Student: The target is an OmpH family outer membrane protein from Enterobacterales.

Target sequence: MKKLFFQIIISIFLLTSKNIFAEKIAIVNINEIFKSMPDREIIVKQLEDEFQSRATELENLERDLRIHIKKLHRDGSSMKKFERKNLESELIAKRNQFTEKANKFEEDTKRRQTEERDKILHRIQETIKSIANKEGYDILIDANAIAYAKNNLDITNYIQKKIK

Starting binder sequence: SPLSALAIFVDLLLDAVMRSINGDDDDDDDVIALTLKILANDDKSSRLFRYFIRKAIAGDFIDDDDDEEDAIELALR

Here is the predicted structure of the unmutated complex.
């Protein structure tokens, strides 16, 4: 009786111990999901419309600079020194204005792109969290954070189908 | 940095032209010649500039491998 009781307890303990160490892990290529999001074309149009006026201003400044730099190159050696120096000074000032406006434009476009990218990443993360809870995943690892995983661990396509 | 590249290009062009006119020609006609080839066609310059503007506005969201190659190839011809 005592031997059978110990064998049953040991067997139960071994069965429960195995279950304690079974973690469910999958791989997700977050960058691939991001690139496949249909929202990308909508966001491109929105950002282009938002920055259209400032983009036109920069186009006009760049074209004006090109025209006057060409004039300086074409006519500069035949100008009086005073006249050439005045044109050069004006071009330096316009170049500085272009650089300042271009830098501010890029700063603003980077901020807006970061904002829109973060919205998409948040949607992806919420979907990942929902799937992890429903399917019982303990850990989901970004494919870019690992050197290798078997393909059957990759659920990227499944997550893509679930994103609203 | 798409517009940073354009700003550097404009800087280099203006500096090269001013050096050429003032007789400081130690660098050369090859850089000026390449730069003026790009400028000789306003359509090419405008397309290159629009490409860089579009990259600056929405580059994180554009799949543009073909557009980038076309713009660079056009500028280098």
């Amino acid at each position: 009786m005592k031997k059978l009781f110990f064998q049953i307890i040991i067997s139960i303990f071994l069965l429960t111990s195995k279950n304690i160490f079974a973690e469910k892990i999958a791989i997700v290529n977050i960058n691939e999901i991001f690139k496949s999001m249909p929202d990308r074309e909508i966001i491109v149009k929105q950002l282009e419309d938002e920055f259209q006026s400032r983009a036109t201003e920069l186009e006009n400044l760049e074209r004006d600079l090109r025209i006057h730099i060409k004039k300086l190159h074409r006519d500069g050696s035949s100008m009086k020194k005073f006249e050439r120096k005045n044109l050069e000074s004006e071009l330096i000032a316009k170049r500085n204005q272009f650089t300042e406006k271009a830098n501010k434009f890029e700063e603003d476009t980077k901020r807006r792109q970061t904002e829109e990218r973060d919205k998409i990443l948040h949607r992806i993360q919420e979907t990942i969290k929902s799937i992890a809870n429903k399917e019982g995943y303990d850990i989901l690892i970004d494919a870019n954070a690992i050197a290798y995983a078997k393909n059957n661990l990759d659920i990227t396509n499944y997550i893509q189908k679930k994103i609203k | 940095s798409p517009l940073s590249a354009l700003a550097i290009f404009v800087d280099l062009l203006l500096d090269a032209v001013m050096r050429s006119i003032n007789g400081d020609d130690d660098d050369d006609d090859d850089v000026i010649a390449l730069t003026l080839k790009i400028l000789a066609n306003d359509d090419k310059s405008s397309r290159l500039f629009r490409y860089f503007i579009r990259k600056a506005i929405a580059g994180d969201f554009i799949d543009d491998d073909d557009d980038e190659e076309d713009a660079i190839e056009l500028a280098l011809r």

All structures and binding effects here are computed predictions, not measurements.

What happens with glutamate in place of the binder's Ala40?

Tutor: Ala40, in helix 2, only grazes the target's Lys70. The mutation is predicted to be tolerated, with no real change, so the starting design remains the current lead. Glu40 makes a backbone hydrogen bond with Lys70, but no salt bridge.

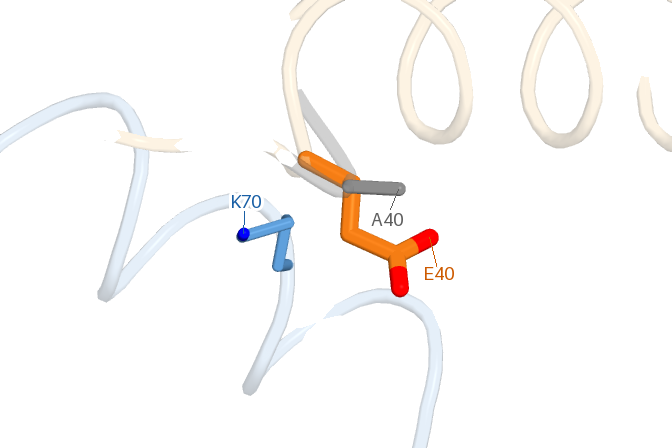
Glutamate in place of Ala40 beside the target's Lys70, with the old side chain gray, the new one orange and target residues blue. Each close-up shows one of several predicted models, with close polar atoms joined by dashes; the description keeps to bonds found in a majority of the models.

Student: And proline in place of Leu6, early in helix 1?

Tutor: Leu6 has no lasting target contact. The calculation favors this mutant, which becomes the current lead. Pro6 makes no consistent contact here either, but the binder's Asp15 gains a salt bridge with the target's Arg95, and its Ser46 and Ile53 reach the target's Arg66 and Glu59. Proline suits a helix's first turn, so the benefit may be indirect.

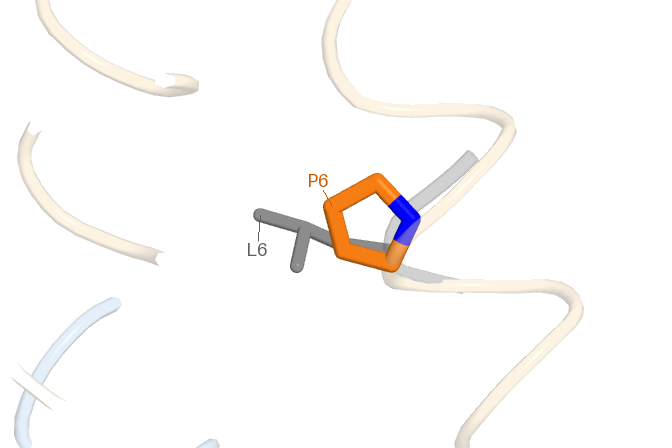
Proline in place of Leu6, with no target residue near enough to draw.

Student: How about asparagine in place of Lys55, with glutamine in place of Asp60?

Tutor: Lys55, in helix 3, brushes the target's Gln113, while Asp60, in the following loop, rests against it with a backbone hydrogen bond. The pair gives a predicted gain, and both mutations join the current lead. Those contacts persist, while the binder's Ser4 engages the target's Asn103 and Glu106 and its Leu3 lets go. The local contacts don't explain the gain, and neither mutation can be credited alone.

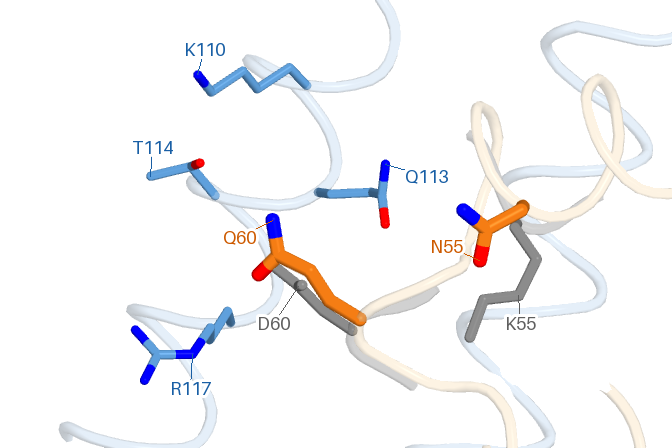
Glutamine in place of Asp60 and asparagine in place of Lys55, with the target's Lys110, Gln113, Thr114 and Arg117.

Student: What does valine in place of Leu36 do?

Tutor: Leu36, in helix 2, lies against the target's His73. This mutant is expected to be a weaker binder and is set aside. Valine hardly reaches the histidine, probably because it is shorter.

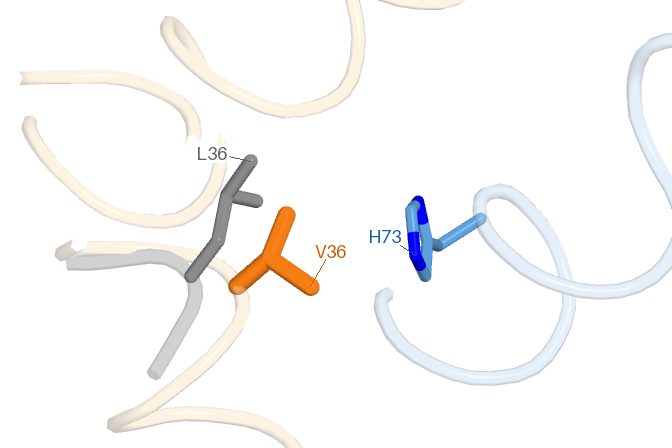
Valine in place of Leu36, with the target's His73.

Student: What about lysine in place of Ile57, at the end of helix 3?

Tutor: Ile57 nestles among the target's Leu47, Glu48, Phe51 and Phe105, with a backbone hydrogen bond to Gln113. The predicted loss is large. Lys57 instead meets the target's Val44 and makes a backbone hydrogen bond with Arg40, and the binder's Arg54 loses its salt bridge to Glu48. The largely nonpolar pocket probably cannot accommodate a charge.

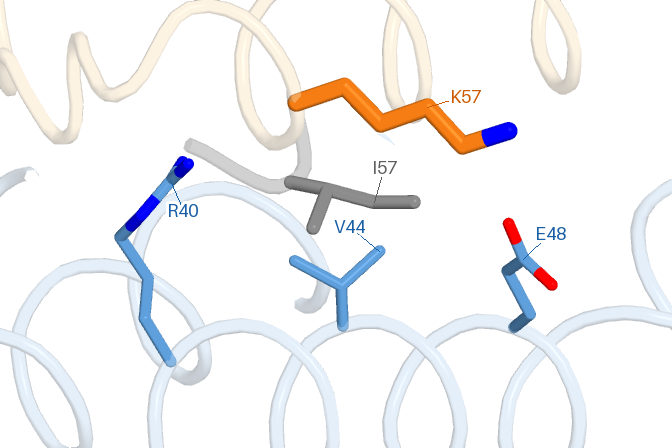
Lysine in place of Ile57, with the old binder overlaid on the new pose and the target's Arg40, Val44 and Glu48.

Student: And next door, tyrosine in place of Ala56?

Tutor: Ala56 makes backbone hydrogen bonds with the target's Thr109 and Gln113. The mutation is computed to be strongly unfavorable. Tyrosine keeps those bonds and adds contact with the target's Phe105 and Glu106, though the binder's distant Asn22 loses a hydrogen bond to Arg84. The contacts give no clear explanation; perhaps the ring's bulk disturbs the binder's seating.

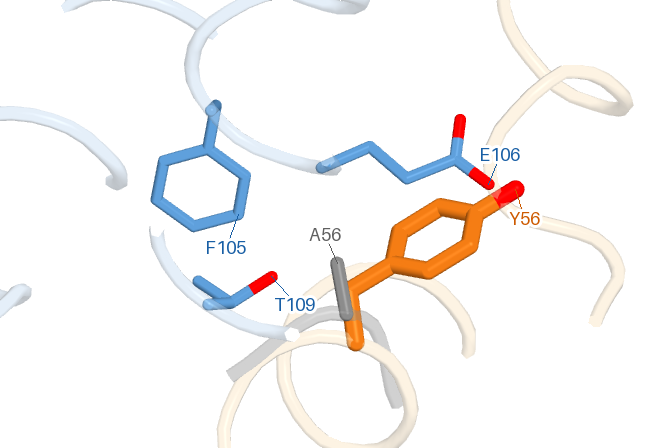
Tyrosine in place of Ala56, with the target's Phe105, Glu106 and Thr109.

Student: How does glutamate in place of Val10 fare?

Tutor: Val10, in helix 1, leans on the target's Phe98. The calculation heavily disfavors this mutant. Glu10 touches the target's Leu65 instead and sits near Glu62, so it likely pays both for lost nonpolar packing and for bringing negative charges together.

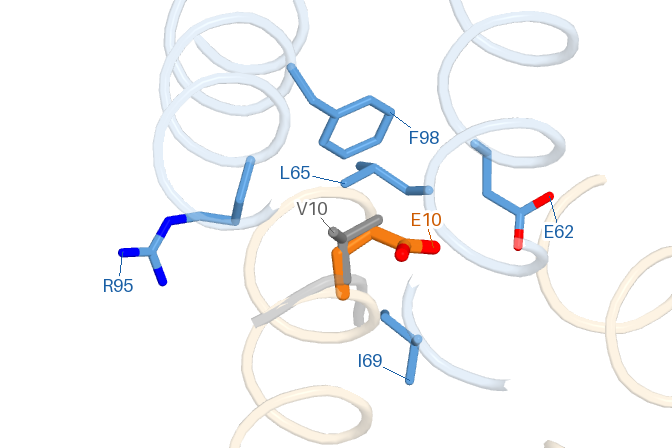
Glutamate in place of Val10, with the target's Glu62, Leu65, Ile69, Arg95 and Phe98.

Student: Suppose we take arginine in place of Pro6 and serine in place of Ala40?

Tutor: In the current lead's model, Pro6 does touch the target's Phe98, while Ala40 skims Lys70. Together the mutations are predicted to be very damaging. Ser40 changes little. Arg6 forms a salt bridge with the target's Glu62 but approaches its positive Arg66, and the binder's Val10 loses Phe98. That suggests arginine is responsible, though the pair cannot prove it.

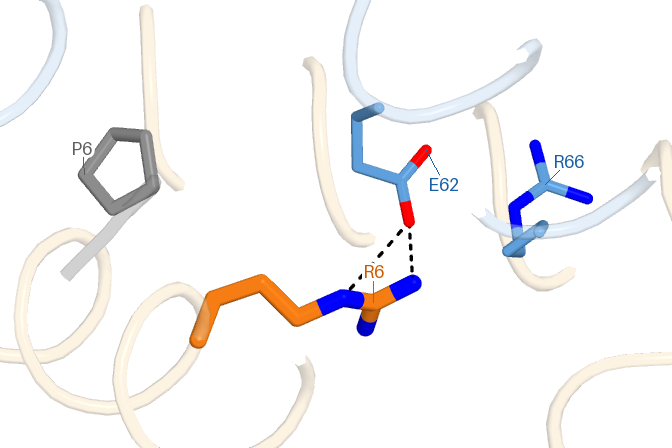
Arginine in place of Pro6, with the old binder overlaid on the new pose and the target's Glu62 and Arg66.

Student: What about tyrosine in place of Gln60?

Tutor: Gln60 lies along the target's Gln113, with a backbone hydrogen bond to it. Predicted binding is about the same, so glutamine stays. Tyrosine preserves those contacts and also touches the target's Arg117. A bond made through the backbone probably leaves some freedom in side chain choice.

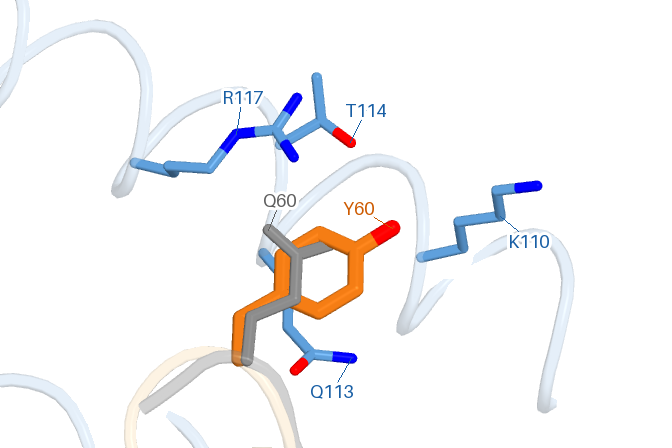
Tyrosine in place of Gln60, with the target's Lys110, Gln113, Thr114 and Arg117.

Student: And histidine in place of Phe49, in helix 3?

Tutor: Phe49 fits among the target's Leu58, Glu59, Glu62 and Phe98. A much weaker binder is expected. Histidine gives up that packing for a hydrogen bond to Glu59, and contacts shift along the binder's helix 1. The smaller, more polar ring seems a poor filler for this site.

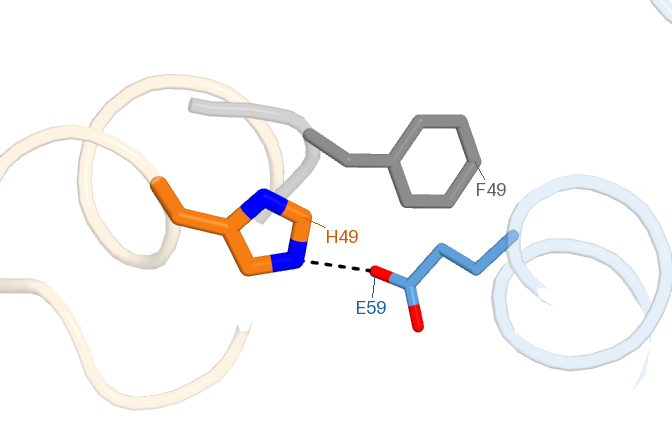
Histidine in place of Phe49, with the old binder overlaid on the new pose and the target's Glu59.

Student: What if we restore leucine in place of Pro6 and aspartate in place of Gln60?

Tutor: Pro6 contacts the target's Phe98, and Gln60 its Gln113. The reversal is a predicted loss, so the current lead stands. Asp60 keeps Gln113 and forms a salt bridge with the target's Arg117, but Leu6 finds no steady partner and the binder's Val10 slips off Phe98. This fits proline helping to seat helix 1, although both positions changed.

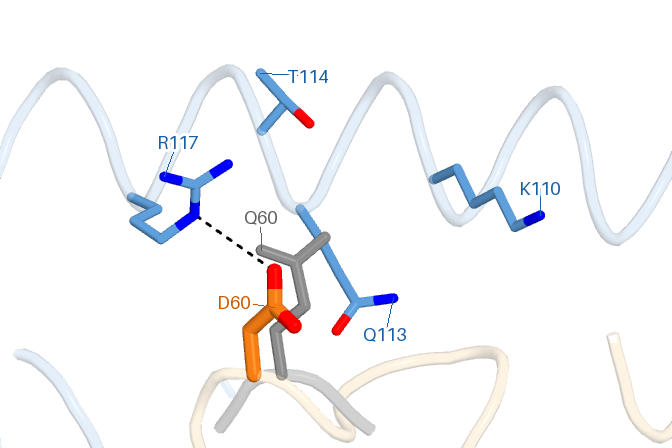
Aspartate in place of Gln60, with the target's Lys110, Gln113, Thr114 and Arg117.

Student: How about serine in place of Leu36?

Tutor: That is the leucine against the target's His73. The mutation is computed to be unfavorable. Serine scarcely reaches the histidine, and the binder's Leu39 shifts from the target's Arg66 to His73. As with valine, the side chain appears too short.

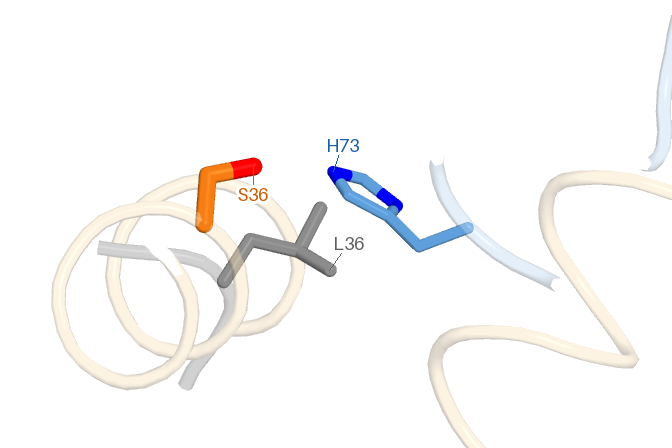
Serine in place of Leu36, with the target's His73.

Student: And isoleucine in place of Arg50, with histidine in place of Phe61?

Tutor: Arg50, in helix 3, has only a glancing contact with the target's Glu59. Phe61, in the loop beyond, is surrounded by the target's Phe34, Arg40, Ile43, Leu47, Gln113, Glu116 and Arg117. This mutant is strongly disfavored by the calculation. It cannot be placed reliably on the target, so its contacts are unknown. Losing the enclosed phenylalanine is the likelier cause, but is not isolated.

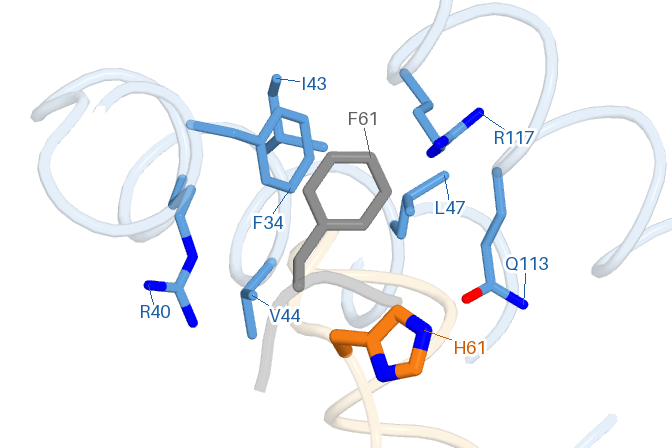
Histidine in place of Phe61, with the mutant overlaid on the earlier design's pose and the target's Phe34, Arg40, Ile43, Val44, Leu47, Gln113 and Arg117.

Student: What does glutamate in place of Ala40 do in the current lead?

Tutor: Ala40 still only skims the target's Lys70. This time the mutation is predicted to be advantageous, and it is carried forward. Glu40 now hydrogen bonds to the target's His73 and forms a salt bridge with Arg74. The mutations adopted since the start may position it better for this basic patch.

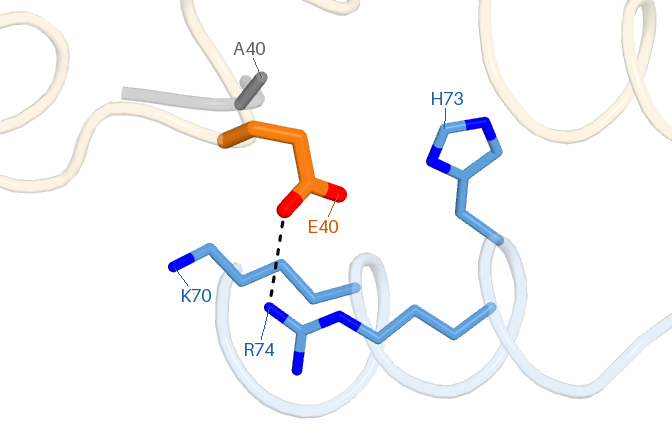
Glutamate in place of Ala40, with the target's Lys70, His73 and Arg74.

Student: And glutamate in place of its neighbor, Leu39?

Tutor: Leu39 lies across the target's Arg66, Ile69 and Lys70. The result is a large predicted loss. Glu39 still touches Arg66 and makes a backbone hydrogen bond with Lys70, but loses Ile69 and forms no salt bridge. Despite the nearby positive charges, the position apparently needs nonpolar packing.

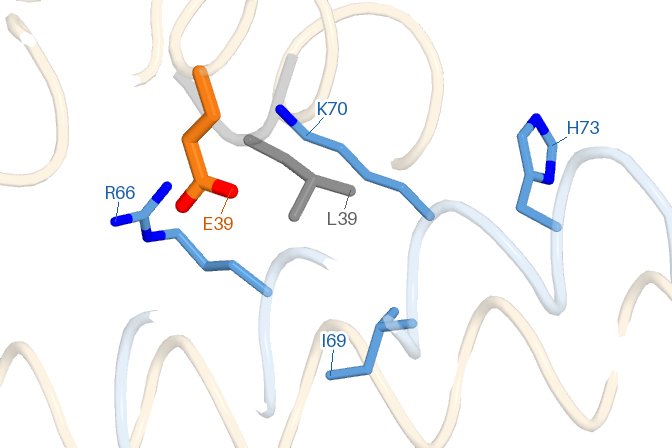
Glutamate in place of Leu39, with the target's Arg66, Ile69, Lys70 and His73.

Student: What about tyrosine in place of Leu36, with proline in place of Phe61?

Tutor: Leu36 meets the target's His73, and Phe61 fills the pocket around its Phe34, Ile43 and Leu47. This mutant is expected to bind far more weakly. Tyr36 retains His73, although the binder's Glu40 loses its hydrogen bond there. Pro61 has no stable contact, and the binder's Gly59 releases the target's Gln113. The emptied pocket probably matters most, though tyrosine may contribute.

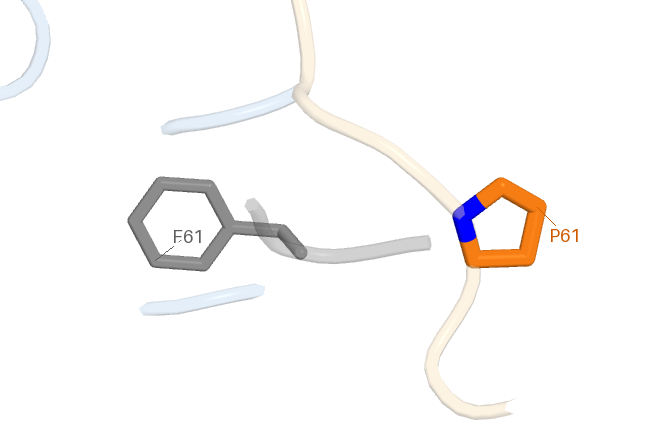
Proline in place of Phe61, with the old binder overlaid on the new pose and no target residue near enough to draw.

Student: Which design is best overall?

Tutor: The one with Pro6, Glu40, Asn55 and Gln60. It is expected to be a much stronger binder than the starting design, and its interface is modelled with confidence.

Final sequence: SPLSAPAIFVDLLLDAVMRSINGDDDDDDDVIALTLKILENDDKSSRLFRYFIRNAIAGQFIDDDDDEEDAIELALR

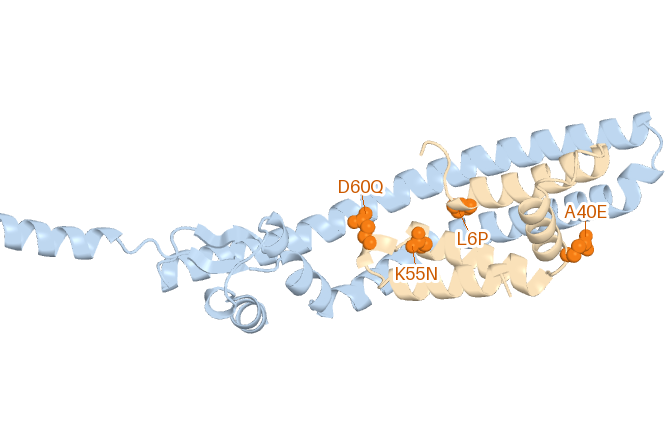
The whole final complex, with the target pale blue, the binder pale orange and side chains that differ from the start as orange spheres.

Student: So what does this target want from a binder?

Tutor: The predictions favor nonpolar side chains along its helices: the binder's Val10 and Phe49 against the target's Phe98, Ile57 by Leu47 and Phe51, Leu39 on Ile69, and a side chain with leucine's reach at position 36 against His73. Phe61 also looks central, though it was only changed in pairs. Around this core, they favor proline at binder position 6, small alanine at 56 and, in the improved background, glutamate at 40 facing the target's Arg74. Position 60 takes glutamine or tyrosine about equally. They disfavor charges at binder positions 10, 39 and 57, histidine at 49, shortening 36 and bulk at 56, even where the mutation brings a new contact.